Student: The target is an XRE-family transcriptional regulator from Burkholderiales, possibly just one domain of it: MQSSRLNPPAQKDLRRAFAEAIVERRNELAVSQEMLAEACDLSVSYVSLLERGQRNLTVYSAAKLAAALGMQTSQLVLLAEAKLKNLKRQ

The starting design is an 87-residue minibinder: MSEEERRRLREQARFIKIFIIRLLRRNGFPEELIRRIERASDAELEKLVRAVARLRRRGLSFRDFVRRVKELVREYLRGRGRRRRRR

Backbone model:
């Protein structure tokens, strides 16, 4: 059976992957969603929706989140891609 | 304390410093004061960072928490100025 390595993931799976990456990193830092939202100049509502997998993450918001979380934007994306791969294997 | 716990505490402290800086900038604090915090070493900020971390545990609303953080920052900056004037 052939599969395409270049097919984009389903939108819901990508949302979940980024949600899991953000939650994991925030939990490692032991900070609230409100503190994270303030540190990255995003609304707490937006951060909450992102962590529930209910909003697409813009590139600019990803950069803001990564900086506040103490990581490069590329590192946040790689973490999300790792989460995405685990979801597909289940 | 293990090395993993020390690393976690350092990362938390760095976050709290970032949080303080962005909070003050968003709330119109003078850039001179913000830059003093930006330039401070982790050791110089330790007392302030611990106070903010401790304040988190009091169950305050986020608005009240922010107000108290601003007060802590002003006290920190005044205390540093006072100490440097005493030679």
């Amino acid at each position: 059976m052939q599969s395409s390595r270049l097919n984009p993931p389903a939108q819901k799976d990508l949302r979940r992957a980024f949600a899991e990456a953000i939650v994991e990193r925030r939990n490692e830092l032991a900070v609230s969603q409100e503190m994270l939202a303030e540190a990255c100049d995003l609304s707490v509502s937006y951060v909450s929706l992102l962590e529930r997998g209910q909003r697409n993450l813009t590139v600019y918001s990803a950069a803001k989140l990564a900086a506040a979380l103490g990581m490069q934007t590329s590192q946040l994306v790689l973490l999300a891609e790792a989460k995405l791969k685990n979801l597909k294997r289940q | 304390m293990s090395e993993e716990e020390r690393r976690r505490l350092r990362e938390q402290a760095r976050f709290i410093k970032i949080f303080i800086i962005r909070l003050l900038r968003r709330n119109g604090f003078p850039e001179e004061l913000i830059r003093r915090i930006e330039r401070a070493s982790d050791a110089e900020l330790e007392k302030l960072v611990r106070a903010v971390a401790r304040l988190r545990r009091r169950g305050l609303s986020f608005r009240d928490f922010v107000r108290r953080v601003k007060e802590l920052v002003r006290e920190y900056l005044r205390g540093r100025g006072r100490r440097r004037r005493r030679r």

Where do they meet?

Tutor: The target offers a hydrophobic patch of L29, V31, M35, L36, A39 and A68, bordered by basic R25 and acidic E28, E34, E38 and D41. The binder's first helix lies across it, joined by side chains from its third and fourth. All structures and outcomes here are computed, with no binding measured.

Student: In the binder's fourth helix, F62 packs against target E34, M35 and E38. What does F62W do?

Tutor: Predicted binding is greatly improved, and this variant becomes the running best. Tryptophan rests on target E34 and M35, where its broader ring probably covers more surface.

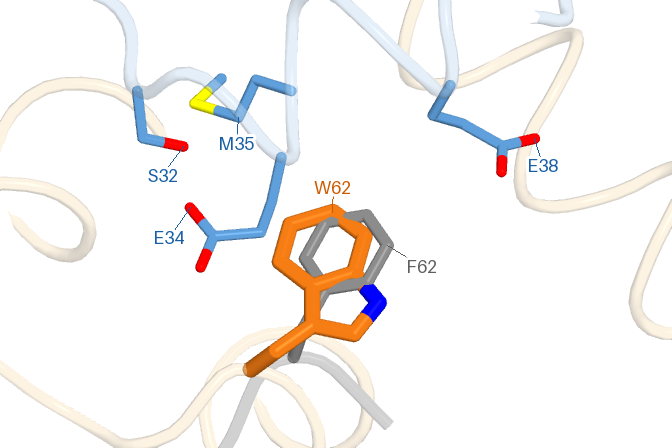
F62W with target S32, E34, M35 and E38; the old side chain is gray, the new one orange and the target blue. Dashes in these pictures mark polar contacts in a single prediction; the description keeps to bonds found in a majority of the models.

Student: I16, in the binder's first helix, only grazes target M35. What about I16H?

Tutor: The modelled interaction gets much weaker. Histidine packs against target M35, but binder W62 and F65 lose that methionine, and binder R22 loses its hydrogen bond to target E38. The polar ring may displace better partners.

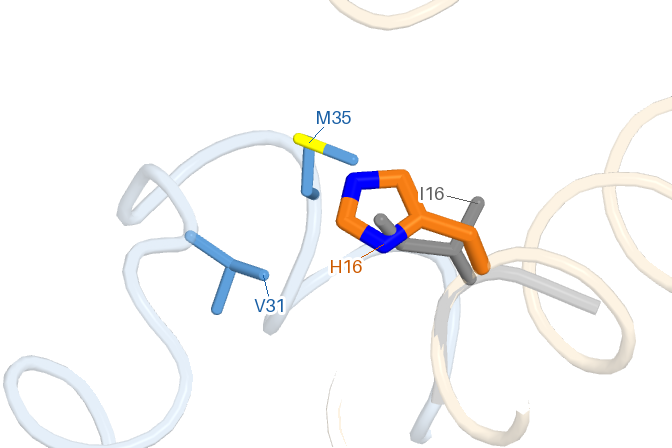
I16H with target V31 and M35.

Student: Binder R22 hydrogen-bonds to the backbone of target E38 and A39, packs on A39 and forms a salt bridge with D41. And R22Q?

Tutor: Predicted binding is essentially unchanged, so the running best keeps arginine. Glutamine retains only the packing on target A39, suggesting that those polar links add little.

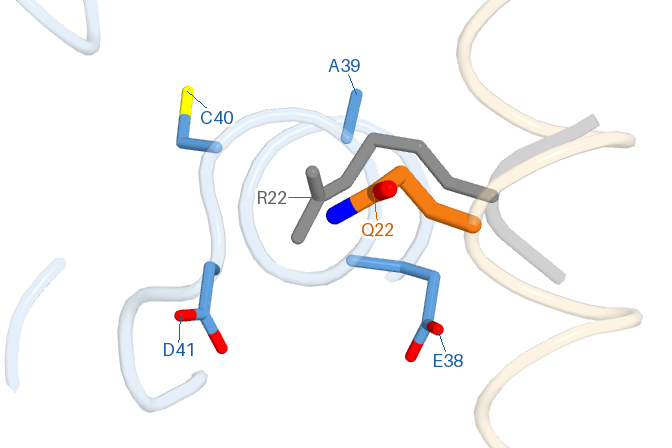
R22Q with target E38, A39, C40 and D41.

Student: In the binder's third helix, R56 lies against target V31, S32 and M35, near the target's positively charged R26. How does R56E fare?

Tutor: It is expected to be a much weaker binder. Glutamate hydrogen-bonds to target S32 and touches M35, but sits near E34, possibly trading one repulsion for another. Binder W62 and F65 also come off target M35.

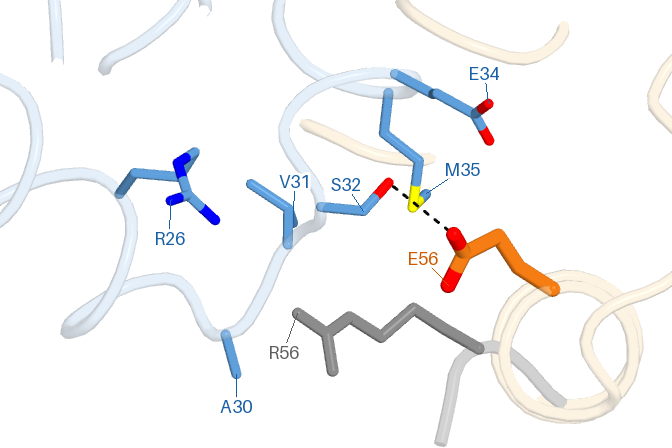
R56E with target R26, A30, V31, S32, E34 and M35.

Student: Binder F15 sits in the hydrophobic patch, R22 reaches target E38, A39 and D41, and L23 packs on E38. What if F15Y, R22H and L23E come together?

Tutor: The predicted effect is strongly negative, with no reliable pose. A buried hydroxyl or a new acid beside target E38 could be responsible, but the substitutions cannot be separated.

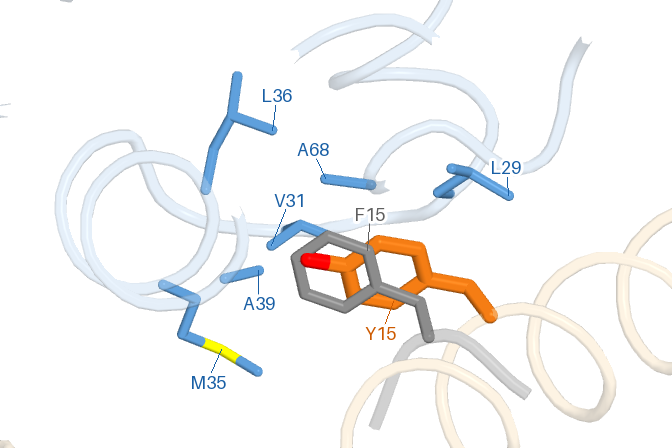
F15Y with target L29, V31, M35, L36, A39 and A68.

Student: What about R56L, replacing the arginine that lies on target V31, S32 and M35?

Tutor: It is predicted to impair binding severely, and the binder's placement becomes uncertain. Removing the charge near target R26 is not enough; this edge may prefer a polar side chain.

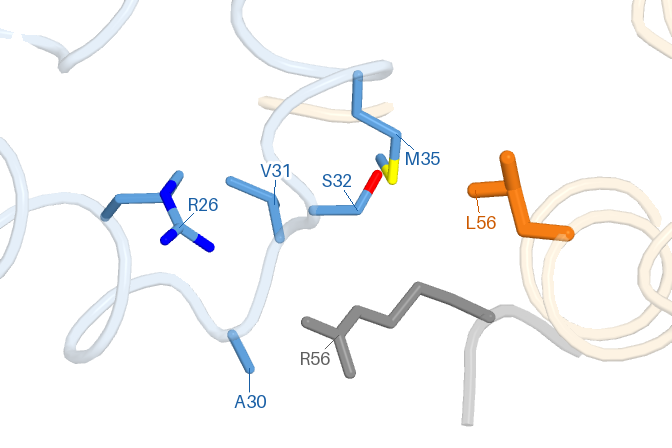
R56L with target R26, A30, V31, S32 and M35.

Student: E11, in the binder's first helix, forms a salt bridge with target R25. What does E11D do?

Tutor: The modelled interaction gets stronger, so D11 joins W62 in the running best. Aspartate keeps the bridge and also packs against target R25, while binder I18 and R22 gain packing on target A39 and E38, respectively. The shorter acid may let the helix settle closer.

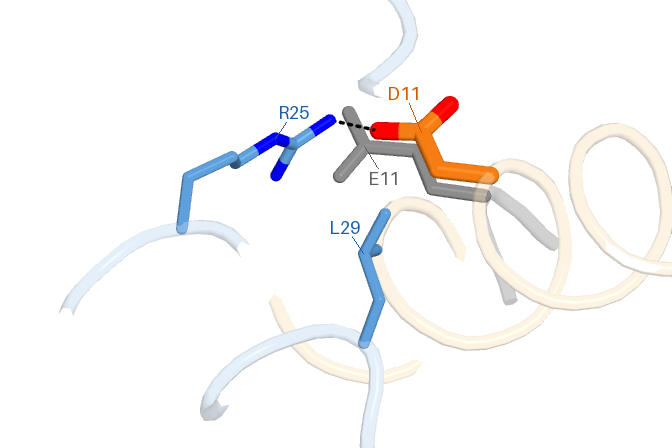
E11D with target R25 and L29.

Student: Further along that helix, F19 covers target M35 and E38. How about F19L?

Tutor: Predicted binding is reduced. Leucine reaches the same residues, though binder W62 gains packing on target E38 and binder R22 loses it. A flat ring probably fills this space better.

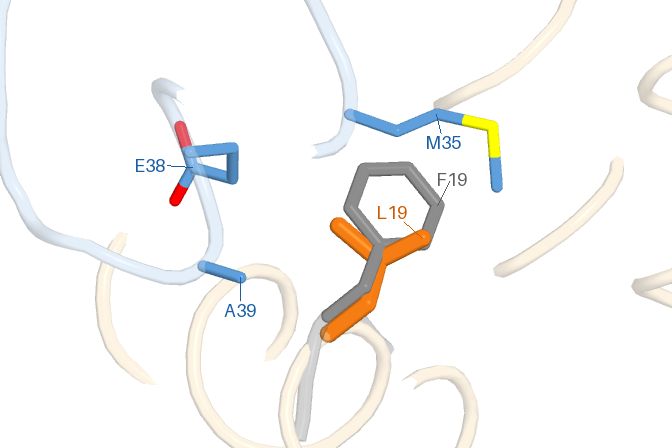
F19L with target M35, E38 and A39.

Student: Binder R14 has no lasting contact with the target. Does R14V matter?

Tutor: The predicted effect is about neutral, and it is not adopted. Valine makes no steady contact either, consistent with a position outside the interface.

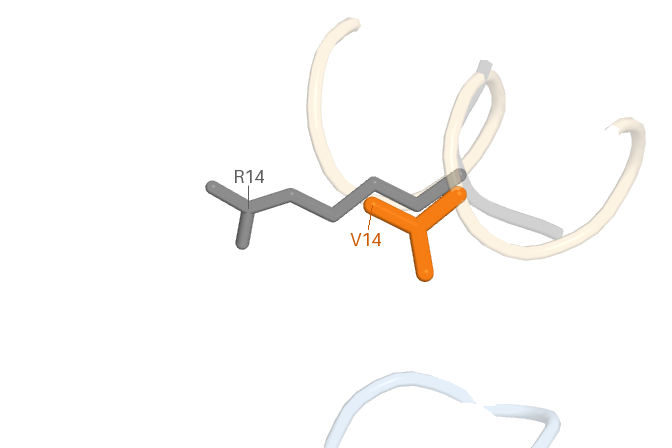
R14V, with no target residue close enough to draw.

Student: And F19W, enlarging the ring over target M35 and E38?

Tutor: That variant is expected to be a far weaker binder. Tryptophan adds contact with target A39, but binder I18 loses A39 and binder R22 stops packing on target E38. With leucine also disfavored, the space seems sized for phenylalanine.

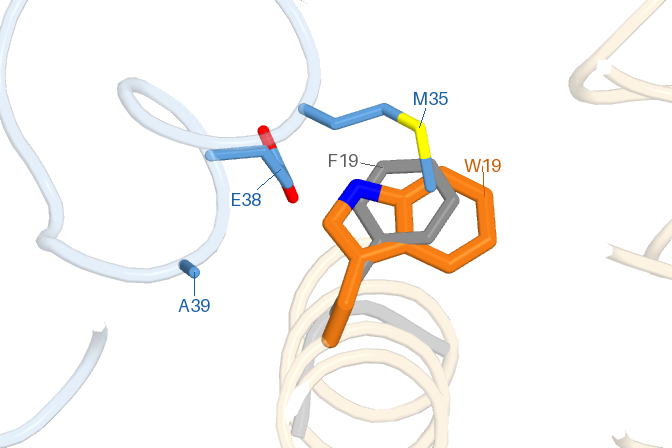
F19W with target M35, E38 and A39.

Student: Binder R8 touches target E28, F15 occupies the patch, and R22 engages target E38, A39 and D41. What comes of R8K, F15W and R22Y together?

Tutor: Predicted binding is sharply reduced, and no dependable arrangement emerges. The larger rings might crowd the interface, though this variant cannot single out a cause.

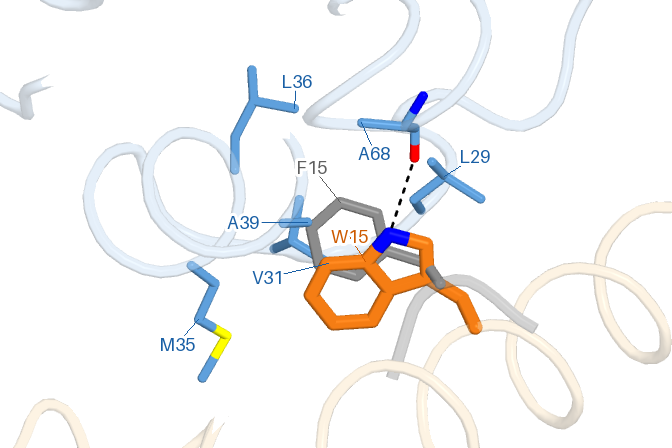
F15W with target L29, V31, M35, L36, A39 and A68.

Student: Then take F15W alone. The phenylalanine contacts target L29, V31, M35, L36, A39 and A68.

Tutor: The modelled interaction again gets much weaker, without a trustworthy pose. This substitution is sufficient by itself, probably because the patch has no room for tryptophan.

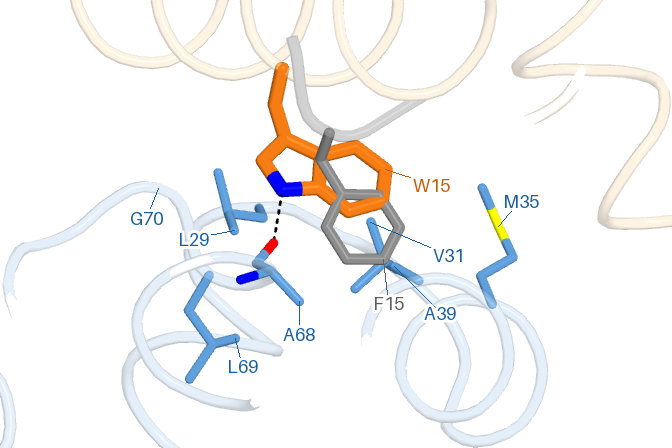
F15W with target L29, V31, M35, A39, A68, L69 and G70.

Student: Binder D11 pairs with target R25, Q12 hydrogen-bonds to the backbone of target L29, and L23 packs on target E38, with a backbone hydrogen bond too. What about D11H, Q12M and L23E?

Tutor: Together they are predicted to impair binding greatly, leaving the pose unresolved. Losing the acid at target R25 and placing one by E38 are both plausible causes.

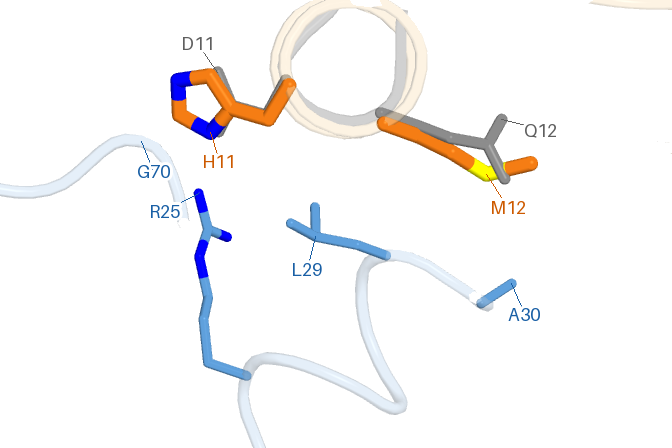
D11H and Q12M, laid onto the earlier design's pose, with target R25, L29, A30 and G70.

Student: The binder's own R26 packs on target E38 and forms salt bridges with E38 and D41. What does R26I do?

Tutor: The predicted effect is heavily negative, and the binder finds no convincing position. Isoleucine cannot pair with those acids, so this arginine seems to matter far more than binder R22.

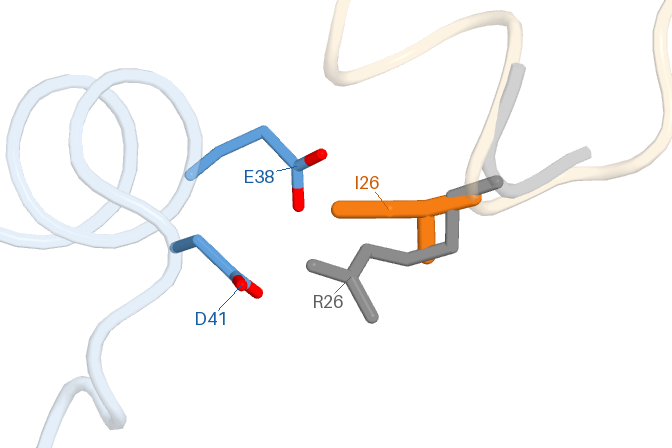
R26I, laid onto the earlier design's pose, with target E38 and D41.

Student: Suppose F15H, R22N and R26E are combined, replacing the ring in the patch and both arginines facing target E38 and D41.

Tutor: Expect a much weaker binder, with no credible pose. A polar ring would meet hydrophobic surface and an acid would face acids, but their shares are unknown.

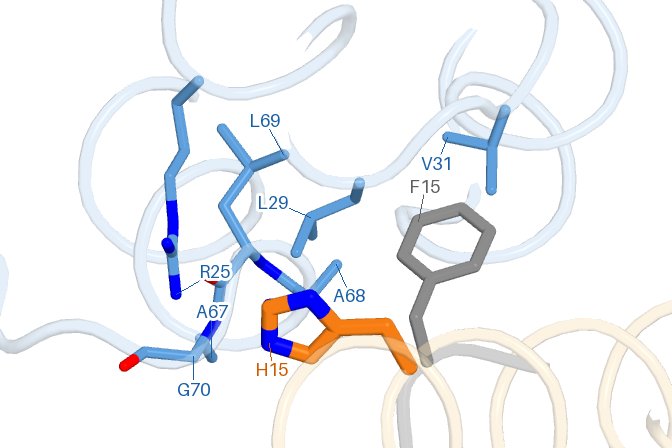
F15H, laid onto the earlier design's pose, with target R25, L29, V31, A67, A68, L69 and G70.

Student: Binder I18 rests on target A39. How does I18V compare?

Tutor: Predicted binding stays about the same, and isoleucine remains. Valine scarcely reaches target A39, so that contact is probably minor.

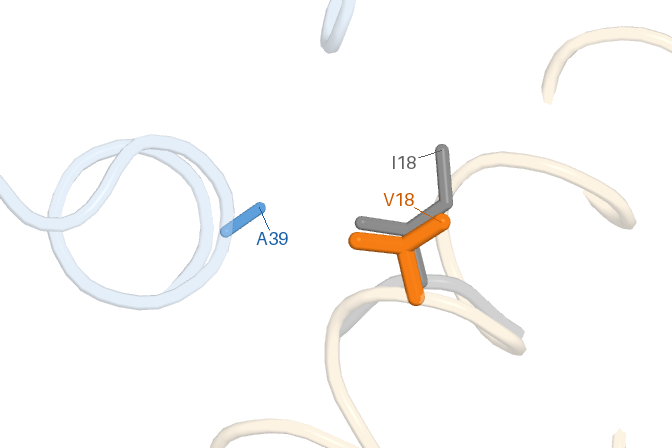
I18V with target A39.

Student: Binder F19 covers target M35 and E38, and W62 covers E34 and M35. Binder R56 now touches target S32 and M35 and hydrogen-bonds to the A30 backbone. What about F19L, R56S and W62R?

Tutor: The modelled interaction gets far weaker. Leucine adds target A39, serine keeps only M35, and the new arginine trades packing for a salt bridge with E38. Stripping aromatic cover from target M35 may be costly, though only F19L has a result of its own.

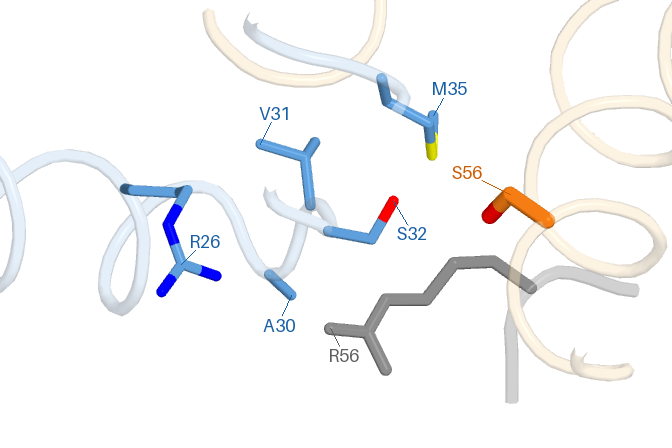
R56S with target R26, A30, V31, S32 and M35.

Student: Binder Q12 hydrogen-bonds to the backbone of target L29. What happens with Q12N?

Tutor: Predicted binding is markedly reduced, although asparagine keeps that bond. Binder R8, D11 and I18 lose their packing on target E28, R25 and A39, respectively. Perhaps making the bond with a shorter side chain shifts the helix.

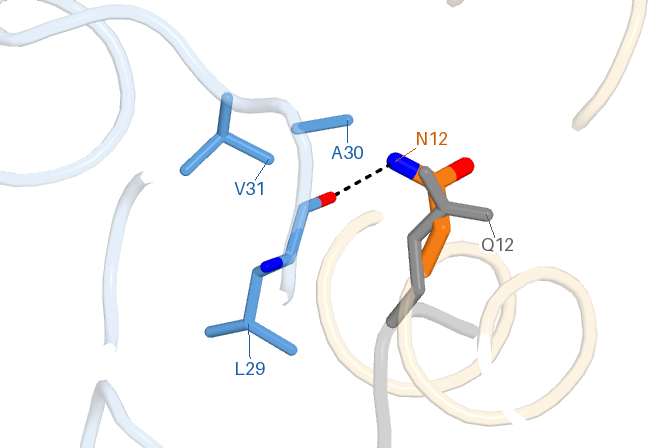
Q12N with target L29, A30 and V31.

Student: And Q12L, R22Q and R56Q together? The old residues hydrogen-bond to the target backbone at L29, E38 and A30, respectively, and the arginines also reach target D41 and M35.

Tutor: The combination is predicted to improve binding and becomes the running best. L12 just brushes target L29 and V31, and Q22 packs on target A39. Q56 keeps the A30 bond and M35 contact without a positive charge near target R26, which may help. Binder W62 also regains target E38. R22Q was neutral earlier, but no single substitution can take the credit.

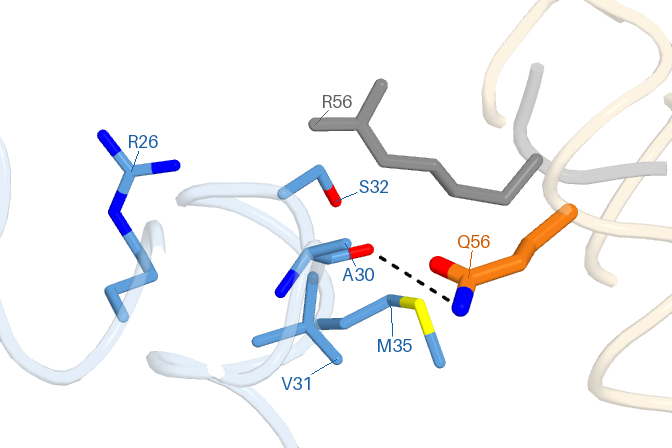
R56Q with target R26, A30, V31, S32 and M35.

Student: Which design is best overall?

Tutor: That one, carrying E11D, Q12L, R22Q, R56Q and F62W. It has a confidently modelled interface and is expected to be a much stronger binder than the start: MSEEERRRLRDLARFIKIFIIQLLRRNGFPEELIRRIERASDAELEKLVRAVARLQRRGLSWRDFVRRVKELVREYLRGRGRRRRRR

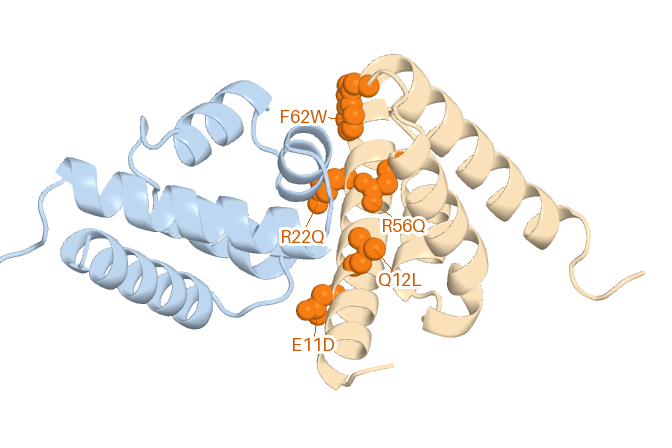
The final complex, with the target pale blue, the binder pale orange and the side chains that differ from the start as orange spheres.

Student: So what does this target want from a binder?

Tutor: The predictions favor an aromatic center of the right size: binder F15 in the hydrophobic patch, F19 over target M35 and E38, and W62 alongside F65 on target M35. At the edges, they favor a short acid at binder position 11 for target R25 and arginine at position 26 for target E38 and D41. Position 56 appears to suit a long polar side chain that can reach the target A30 backbone. Positions 14, 18 and 22 tolerate the single substitutions tried, and position 12 accepts leucine in combination.

They disfavor tryptophan at binder position 15 or 19, leucine at 19 or 56, histidine at 16, asparagine at 12 and isoleucine at 26. New acids beside target E34 or E38 also look risky, although the evidence at E38 comes only from combined substitutions.